Scientist: The site on Imm1, an immunity protein from Actinoplanes, mixes acidic side chains with aromatic and aliphatic ones, so a binder must cover greasy surface without stranding charges. We start from a two-helix minibinder of 77 residues.

Target: MSAHEIYDLVDGIALVIAGWDPGHGSYYVHIYEDGDAWPCPSIELGDDATPITEPEWVLDILDGYATAPEGFVETLRADAEKEGVSDMQAMLAVAQPLSAAYQLSETEVPF

Starting binder: NEKKEIIIFFAFYFAKRIFKLEKDLSKILEMAEKKAKKKGNESNKKYLEPYIELAKSVAENLYIYKQAFLAALELLQ

The predicted pose of the binder on its target:
Amino acid sequence: MSAHEIYDLVDGIALVIAGWDPGHGSYYVHIYEDGDAWPCPSIELGDDATPITEPEWVLDILDGYATAPEGFVETLRADAEKEGVSDMQAMLAVAQPLSAAYQLSETEVPF
Amino acid sequence: NEKKEIIIFFAFYFAKRIFKLEKDLSKILEMAEKKAKKKGNESNKKYLEPYIELAKSVAENLYIYKQAFLAALELLQ
């Protein structure tokens, strides 16, 4: 998992971290506003329900909150190429909500 | 009753996921609105594509988690 802190922040923004998460096979963006407590960011994107599959989308999301360093798209793309996707972690993250719902809806649980 | 306790655990898990996903959707729409105000005069709406795709994914997951939550509640009756 890569993590890049962005230091050139808009007023009112306390912390911005972006990178590649091989466990979700996704880029991620976490944005903390002033007054946010760790680890509860105001914006938290890049999990199984909010996949970011293009590094250019990270810059689009950051626009208005922070200025990414030059070449950040290439940095993110290199992170994803180097680290790849964790097959076990990616499969577990995608399958968990569907598997749990399916098992609970089956009649094999007696009442 | 161990089986009832397991079902209650999953119901809480699904409810927590629903709450987070609704918060995510609100933030995605807020970001999209800010972009639209900044670029509202442009004829090309491609700048909205990330937010539309993220909102679609959240909506699909909300549907799944809401069905799972309702199933858990039904099993507790």

Colleague: Every structure and binding outcome here comes from computation, and nothing is measured.

Scientist: What does K4R+P50V+Y51F+Y65E do?

Colleague: Predicted binding is weaker. Val50 keeps the target's Trp57 and adds Asp60, while Phe51 trades a hydrogen bond to the Asp60 backbone for contact with Ile61. Arg4 and Glu65 lose the target's Phe111 and Pro97, respectively, and binder Arg17 loses its salt bridge to Asp47. No single mutation can be blamed.

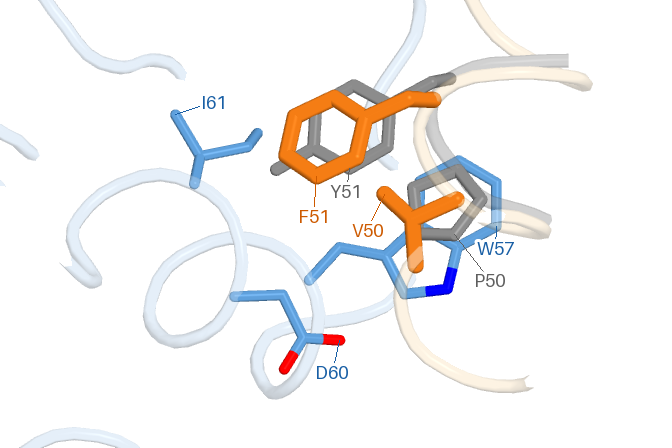
P50V and Y51F near target Trp57, Asp60 and Ile61, with old side chains gray, new ones orange and target residues blue. These views use one predicted model apiece and draw its polar contacts as dashes; the description keeps to bonds found in a majority of the models.

Scientist: And reversing a charge with E53K?

Colleague: Predicted binding hardly changes. Lysine lies against the target's Trp57 as glutamate does, suggesting that the contact depends more on their methylene groups than on charge.

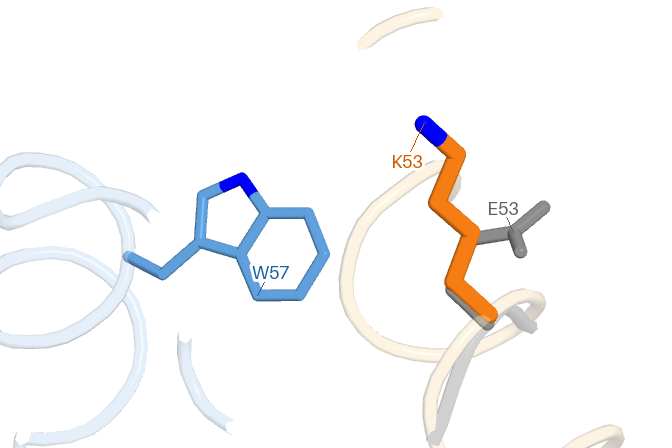
E53K beside target Trp57.

Scientist: What about Y65R?

Colleague: It makes predicted binding much weaker. Binder Tyr65 rests on the target's Pro97, and with arginine the complex cannot be placed reliably. Aromatic rings stack well on proline, which may explain why both charged replacements appear in weaker variants.

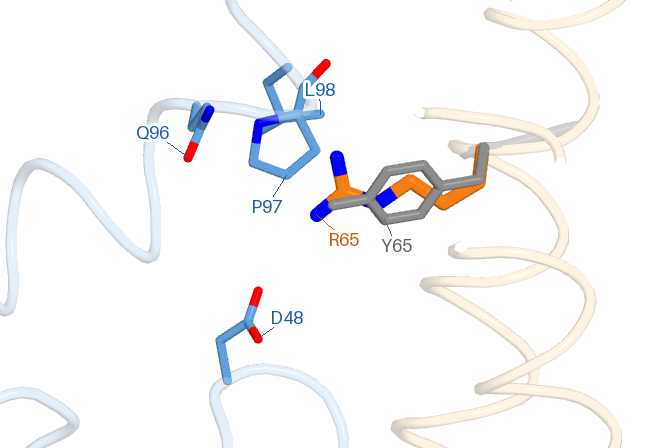
Y65R laid onto the earlier pose, near target Asp48, Gln96, Pro97 and Leu98.

Scientist: Does L76V matter?

Colleague: Predicted binding stays about level. Leu76, near the end of the second helix, only grazes the target's Phe111, so little is lost when valine falls short. The starting design remains the running best.

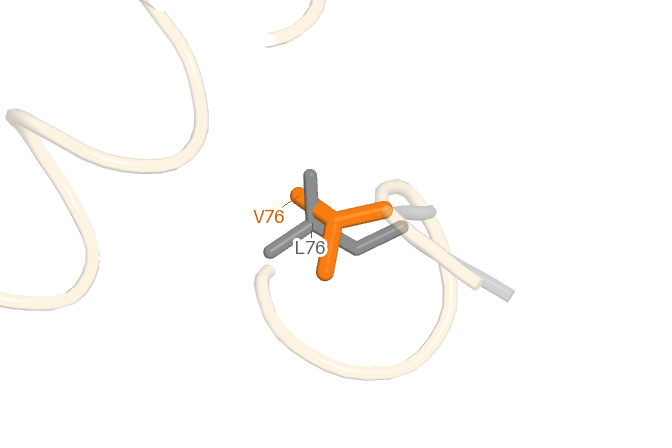
L76V, with the old binder laid onto the new pose and no target residue close enough to draw.

Scientist: What happens with A32G in the first helix?

Colleague: Predicted binding is stronger, and this becomes the running best. Ala32 has no steady contact, and glycine merely brushes the target's Phe111, but the pose shifts. Binder Leu29 now meets Phe111, while Lys27 and Lys39 form salt bridges with Glu33 and Asp63. Some contacts go, including binder Met31 with target Tyr65. Glycine usually costs helix stability, but removing the methyl may make room for Phe111.

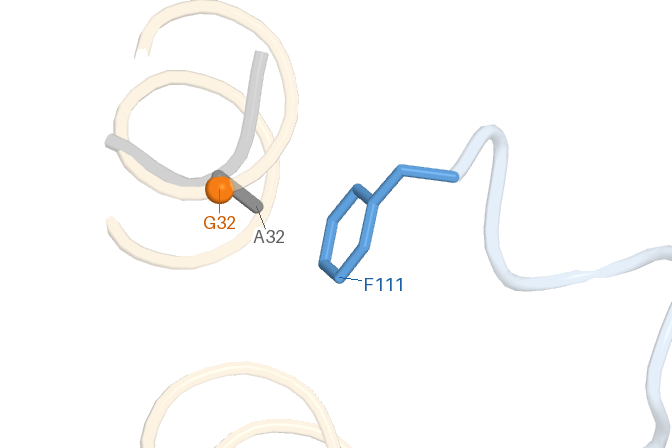
A32G beside target Phe111, with the old binder laid onto the new pose.

Scientist: With Gly32 in place, how does L48W fare?

Colleague: Binding is predicted to be much weaker. Leu48 in the second helix sits against the target's Phe111, whereas tryptophan finds no steady partner. Binder Glu49 and Pro50 also lose Trp57 and Asp60, respectively. The indole is probably too bulky for the space leucine fills.

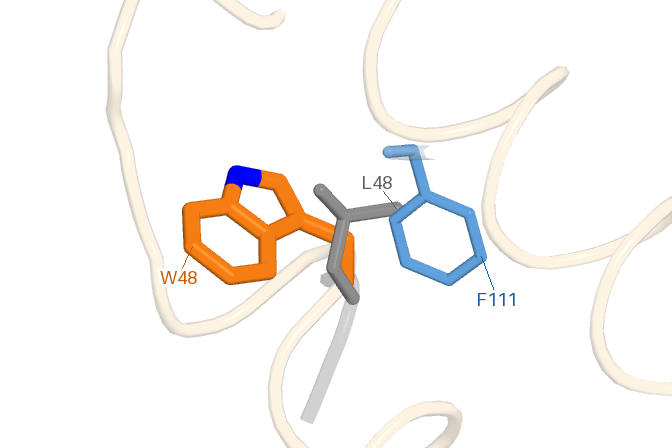
L48W beside target Phe111.

Scientist: And A36I+Y51F+A59I+E60I?

Colleague: Predicted binding is far weaker, with no trustworthy arrangement of the complex. In the running best, Ala36 and Tyr51 border the target's Phe111, Ala59 touches Tyr102, and Glu60 touches Ser99. Enlarging the alanines could cause crowding, but this variant cannot separate the causes.

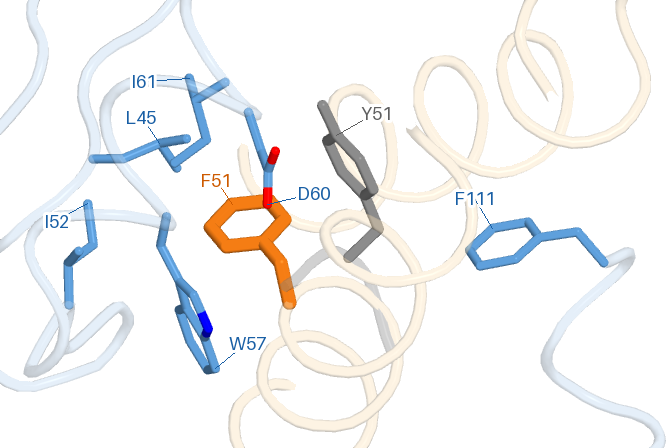
Y51F laid onto the earlier pose, among target Leu45, Ile52, Trp57, Asp60, Ile61 and Phe111.

Scientist: What does E60I do alone?

Colleague: It leaves predicted binding much the same. The contact with target Ser99 goes, while binder Leu21 and Lys35 pick up Ala49 and Asp63. So E60I alone doesn't account for the previous result.

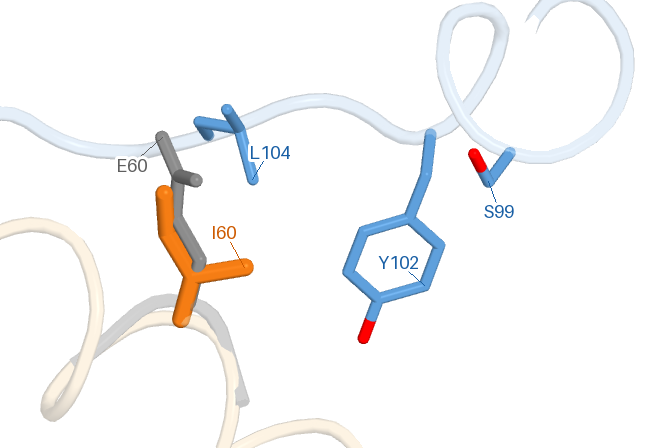
E60I near target Ser99, Tyr102 and Leu104.

Scientist: How about K27R+K34R+Y51F+N61H?

Colleague: That gives stronger predicted binding, and all four join Gly32 in the running best. Arg27 keeps the salt bridge to target Glu33 and the contact with Ile43. Arg34 hydrogen-bonds to the Asp63 backbone, where lysine has no steady partner. Phe51 gives up tyrosine's hydrogen bond but nestles against Asp60, Ile61 and Phe111, and His61 stays on Ala49. Arginine's reach and a less polar ring may both help, though the credit belongs to the set.

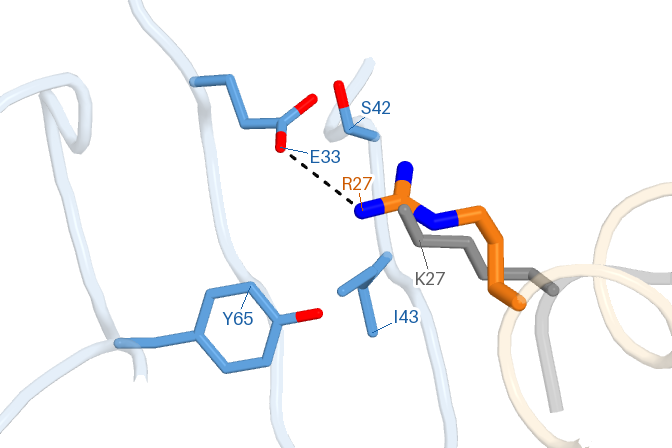
K27R near target Glu33, Ser42, Ile43 and Tyr65.

Scientist: What comes of A59I on that background?

Colleague: Much weaker predicted binding, and the binder has no dependable placement. Ala59 makes no steady target contact here, so lost contacts don't explain it. A branched side chain may crowd the binder's own helices or the nearby target. It could also underlie the result for the earlier combination containing A59I.

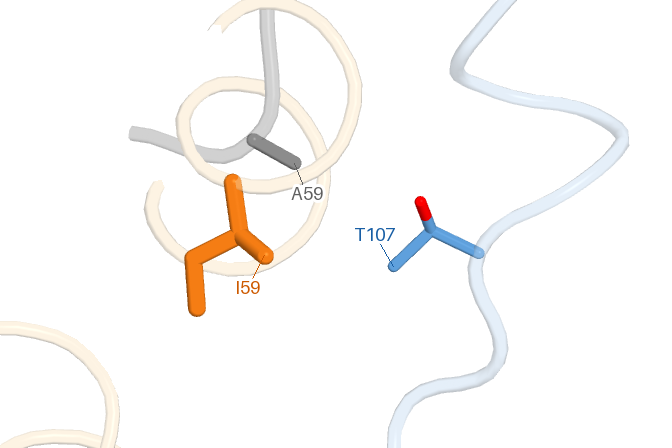
A59I laid onto the earlier pose, near target Thr107.

Scientist: And R17M+L21Q+L48F+E53K?

Colleague: Binding is weaker in the prediction, and the pose moves. Met17 cannot keep arginine's salt bridges to the target's Asp47 and Asp48. Phe48 loses Phe111, as do binder Leu29 and Phe51. Gln21 and Lys53 retain Ala49 and Trp57. Both the missing charge and the ring at 48 are plausible causes.

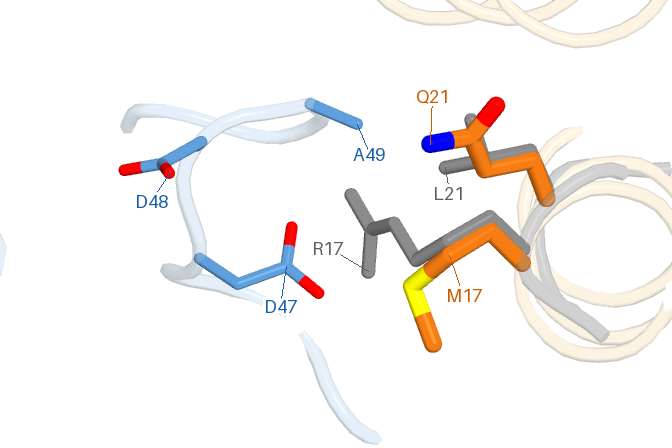
R17M and L21Q near target Asp47, Asp48 and Ala49.

Scientist: What about L21W+R27S+E49V+Y63W?

Colleague: Predicted binding is about unchanged. Trp21 keeps the target's Ala49 and hydrogen-bonds to Asp47, Trp63 reaches Tyr102, and Val49 skims Trp57 as glutamate does. However, Ser27 drops the salt bridge to Glu33, and binder Asp24 comes near the like-charged Asp47. Gains and losses may cancel.

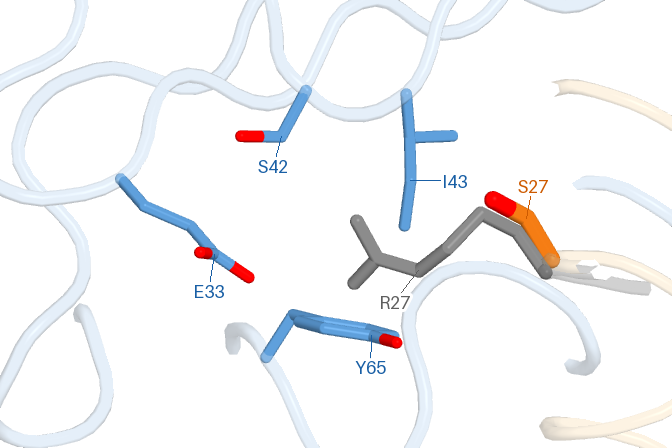
R27S near target Glu33, Ser42, Ile43 and Tyr65.

Scientist: How does A59G compare with the running best?

Colleague: The two are similar in predicted binding. Glycine just grazes the target's Tyr102 and Leu104. With alanine and glycine tolerated but isoleucine not, the position seems to need something small.

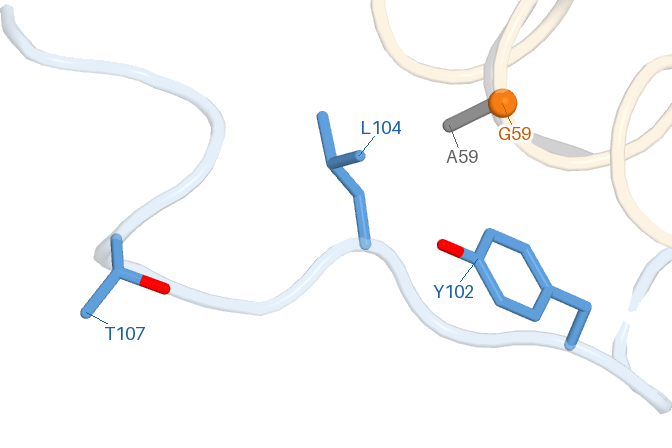
A59G near target Tyr102, Leu104 and Thr107.

Scientist: And Y63E?

Colleague: There is no clear change in predicted binding. Neither side chain holds a target contact, so the added charge probably stays clear of the acidic patches.

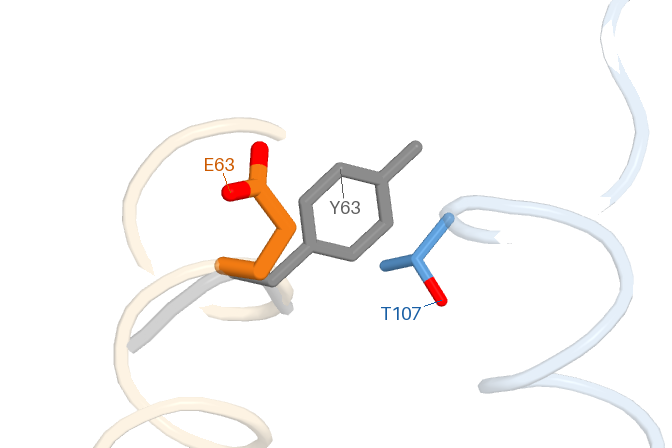
Y63E near target Thr107, with the old binder laid onto the new pose.

Scientist: What does E33S do in the binder?

Colleague: Predicted binding holds roughly steady. Glutamate leans on the target's Pro110, while the shorter serine only brushes Pro110 and Phe111. That contact appears dispensable.

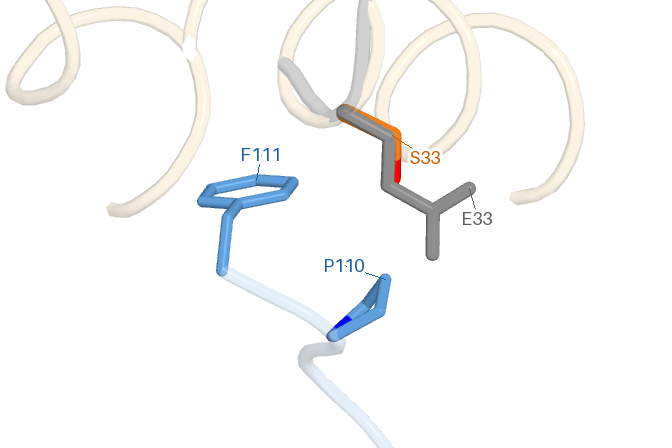
E33S beside target Pro110 and Phe111.

Scientist: What about P50S?

Colleague: Predicted binding is comparable. Serine keeps proline's contacts with the target's Trp57 and Asp60 and adds a hydrogen bond to Asp60. Binder Lys35 loses its salt bridge to Asp63, perhaps offsetting that gain.

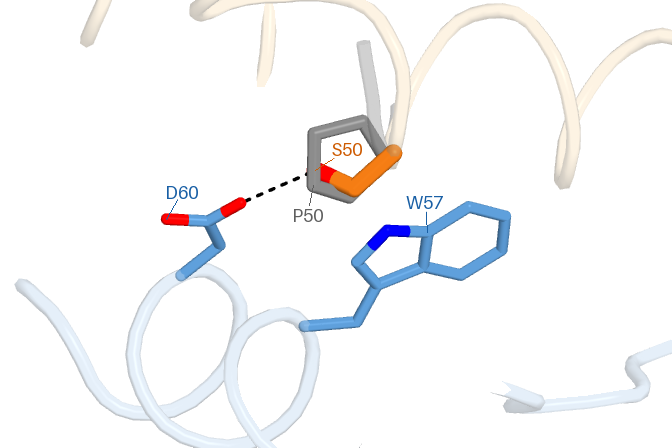
P50S beside target Trp57 and Asp60.

Scientist: And P50E?

Colleague: Here predicted binding is weaker. Glutamate touches the same residues but brings negative charge next to the target's Asp60. The pose shifts, binder Lys35 loses its salt bridge to Asp60, and Leu29 loses Phe111. Since neutral serine is tolerated, repulsion is the likely reason.

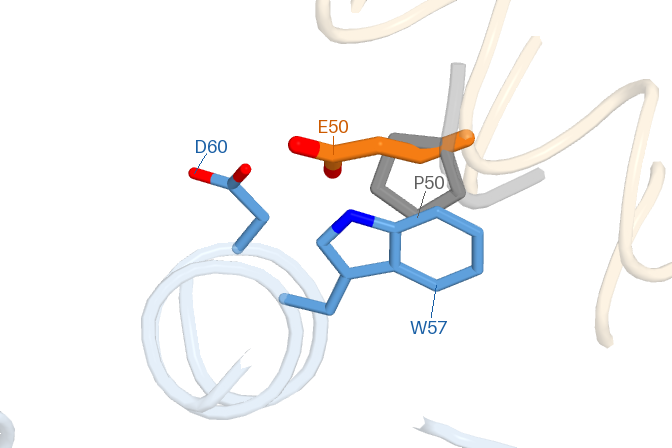
P50E beside target Trp57 and Asp60, with the old binder laid onto the new pose.

Scientist: How does V58A fare?

Colleague: Predicted binding barely moves. Valine lightly touches the target's Ala49 and Thr50, and with alanine a backbone-to-backbone hydrogen bond forms to Ala49. The smaller side chain may allow a closer approach, but it isn't carried forward.

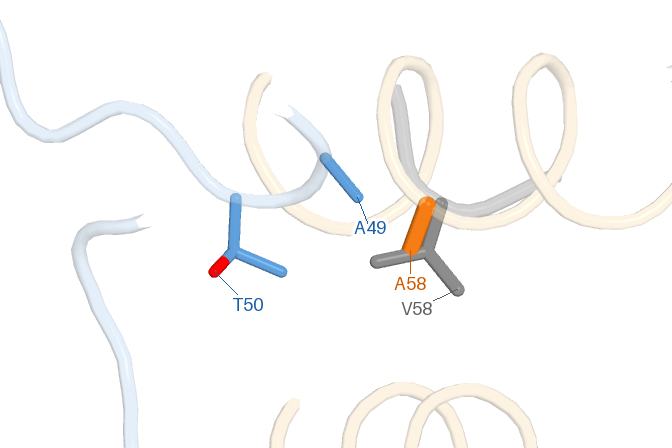
V58A beside target Ala49 and Thr50.

Scientist: Which design comes out best overall?

Colleague: The one carrying K27R+A32G+K34R+Y51F+N61H. Its predicted binding is far stronger than the starting design's, and its interface is modelled with confidence.

Final binder: NEKKEIIIFFAFYFAKRIFKLEKDLSRILEMGERKAKKKGNESNKKYLEPFIELAKSVAEHLYIYKQAFLAALELLQ

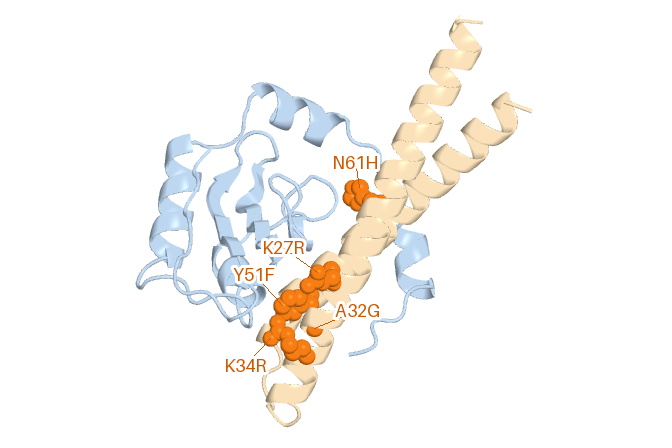
The final complex, with the target pale blue, the binder pale orange and side chains that differ from the start as orange spheres.

Scientist: So what does this target want from a binder?

Colleague: The predictions favor positive side chains along the first helix, facing the target's acids: Arg17 and Lys20 at the Asp47 loop, Arg27 at Glu33, and Lys35 at Asp60 and Asp63, with Arg34 bonding to the backbone. Not all are individually tested, and Arg27 is replaceable in one combination.

They also favor a close hydrophobic fit around the target's Phe111, built from binder Leu29, Leu48, Phe51 and Ile52, with glycine at 32 apparently leaving room. Binder position 59 should stay small, and position 50 suits proline or a small neutral residue.

The changes to avoid are a large aromatic at 48, isoleucine at 59, negative charge at 50 and, at least in the starting pose, arginine in place of binder Tyr65. An extra hydrogen bond alone does not guarantee stronger predicted binding.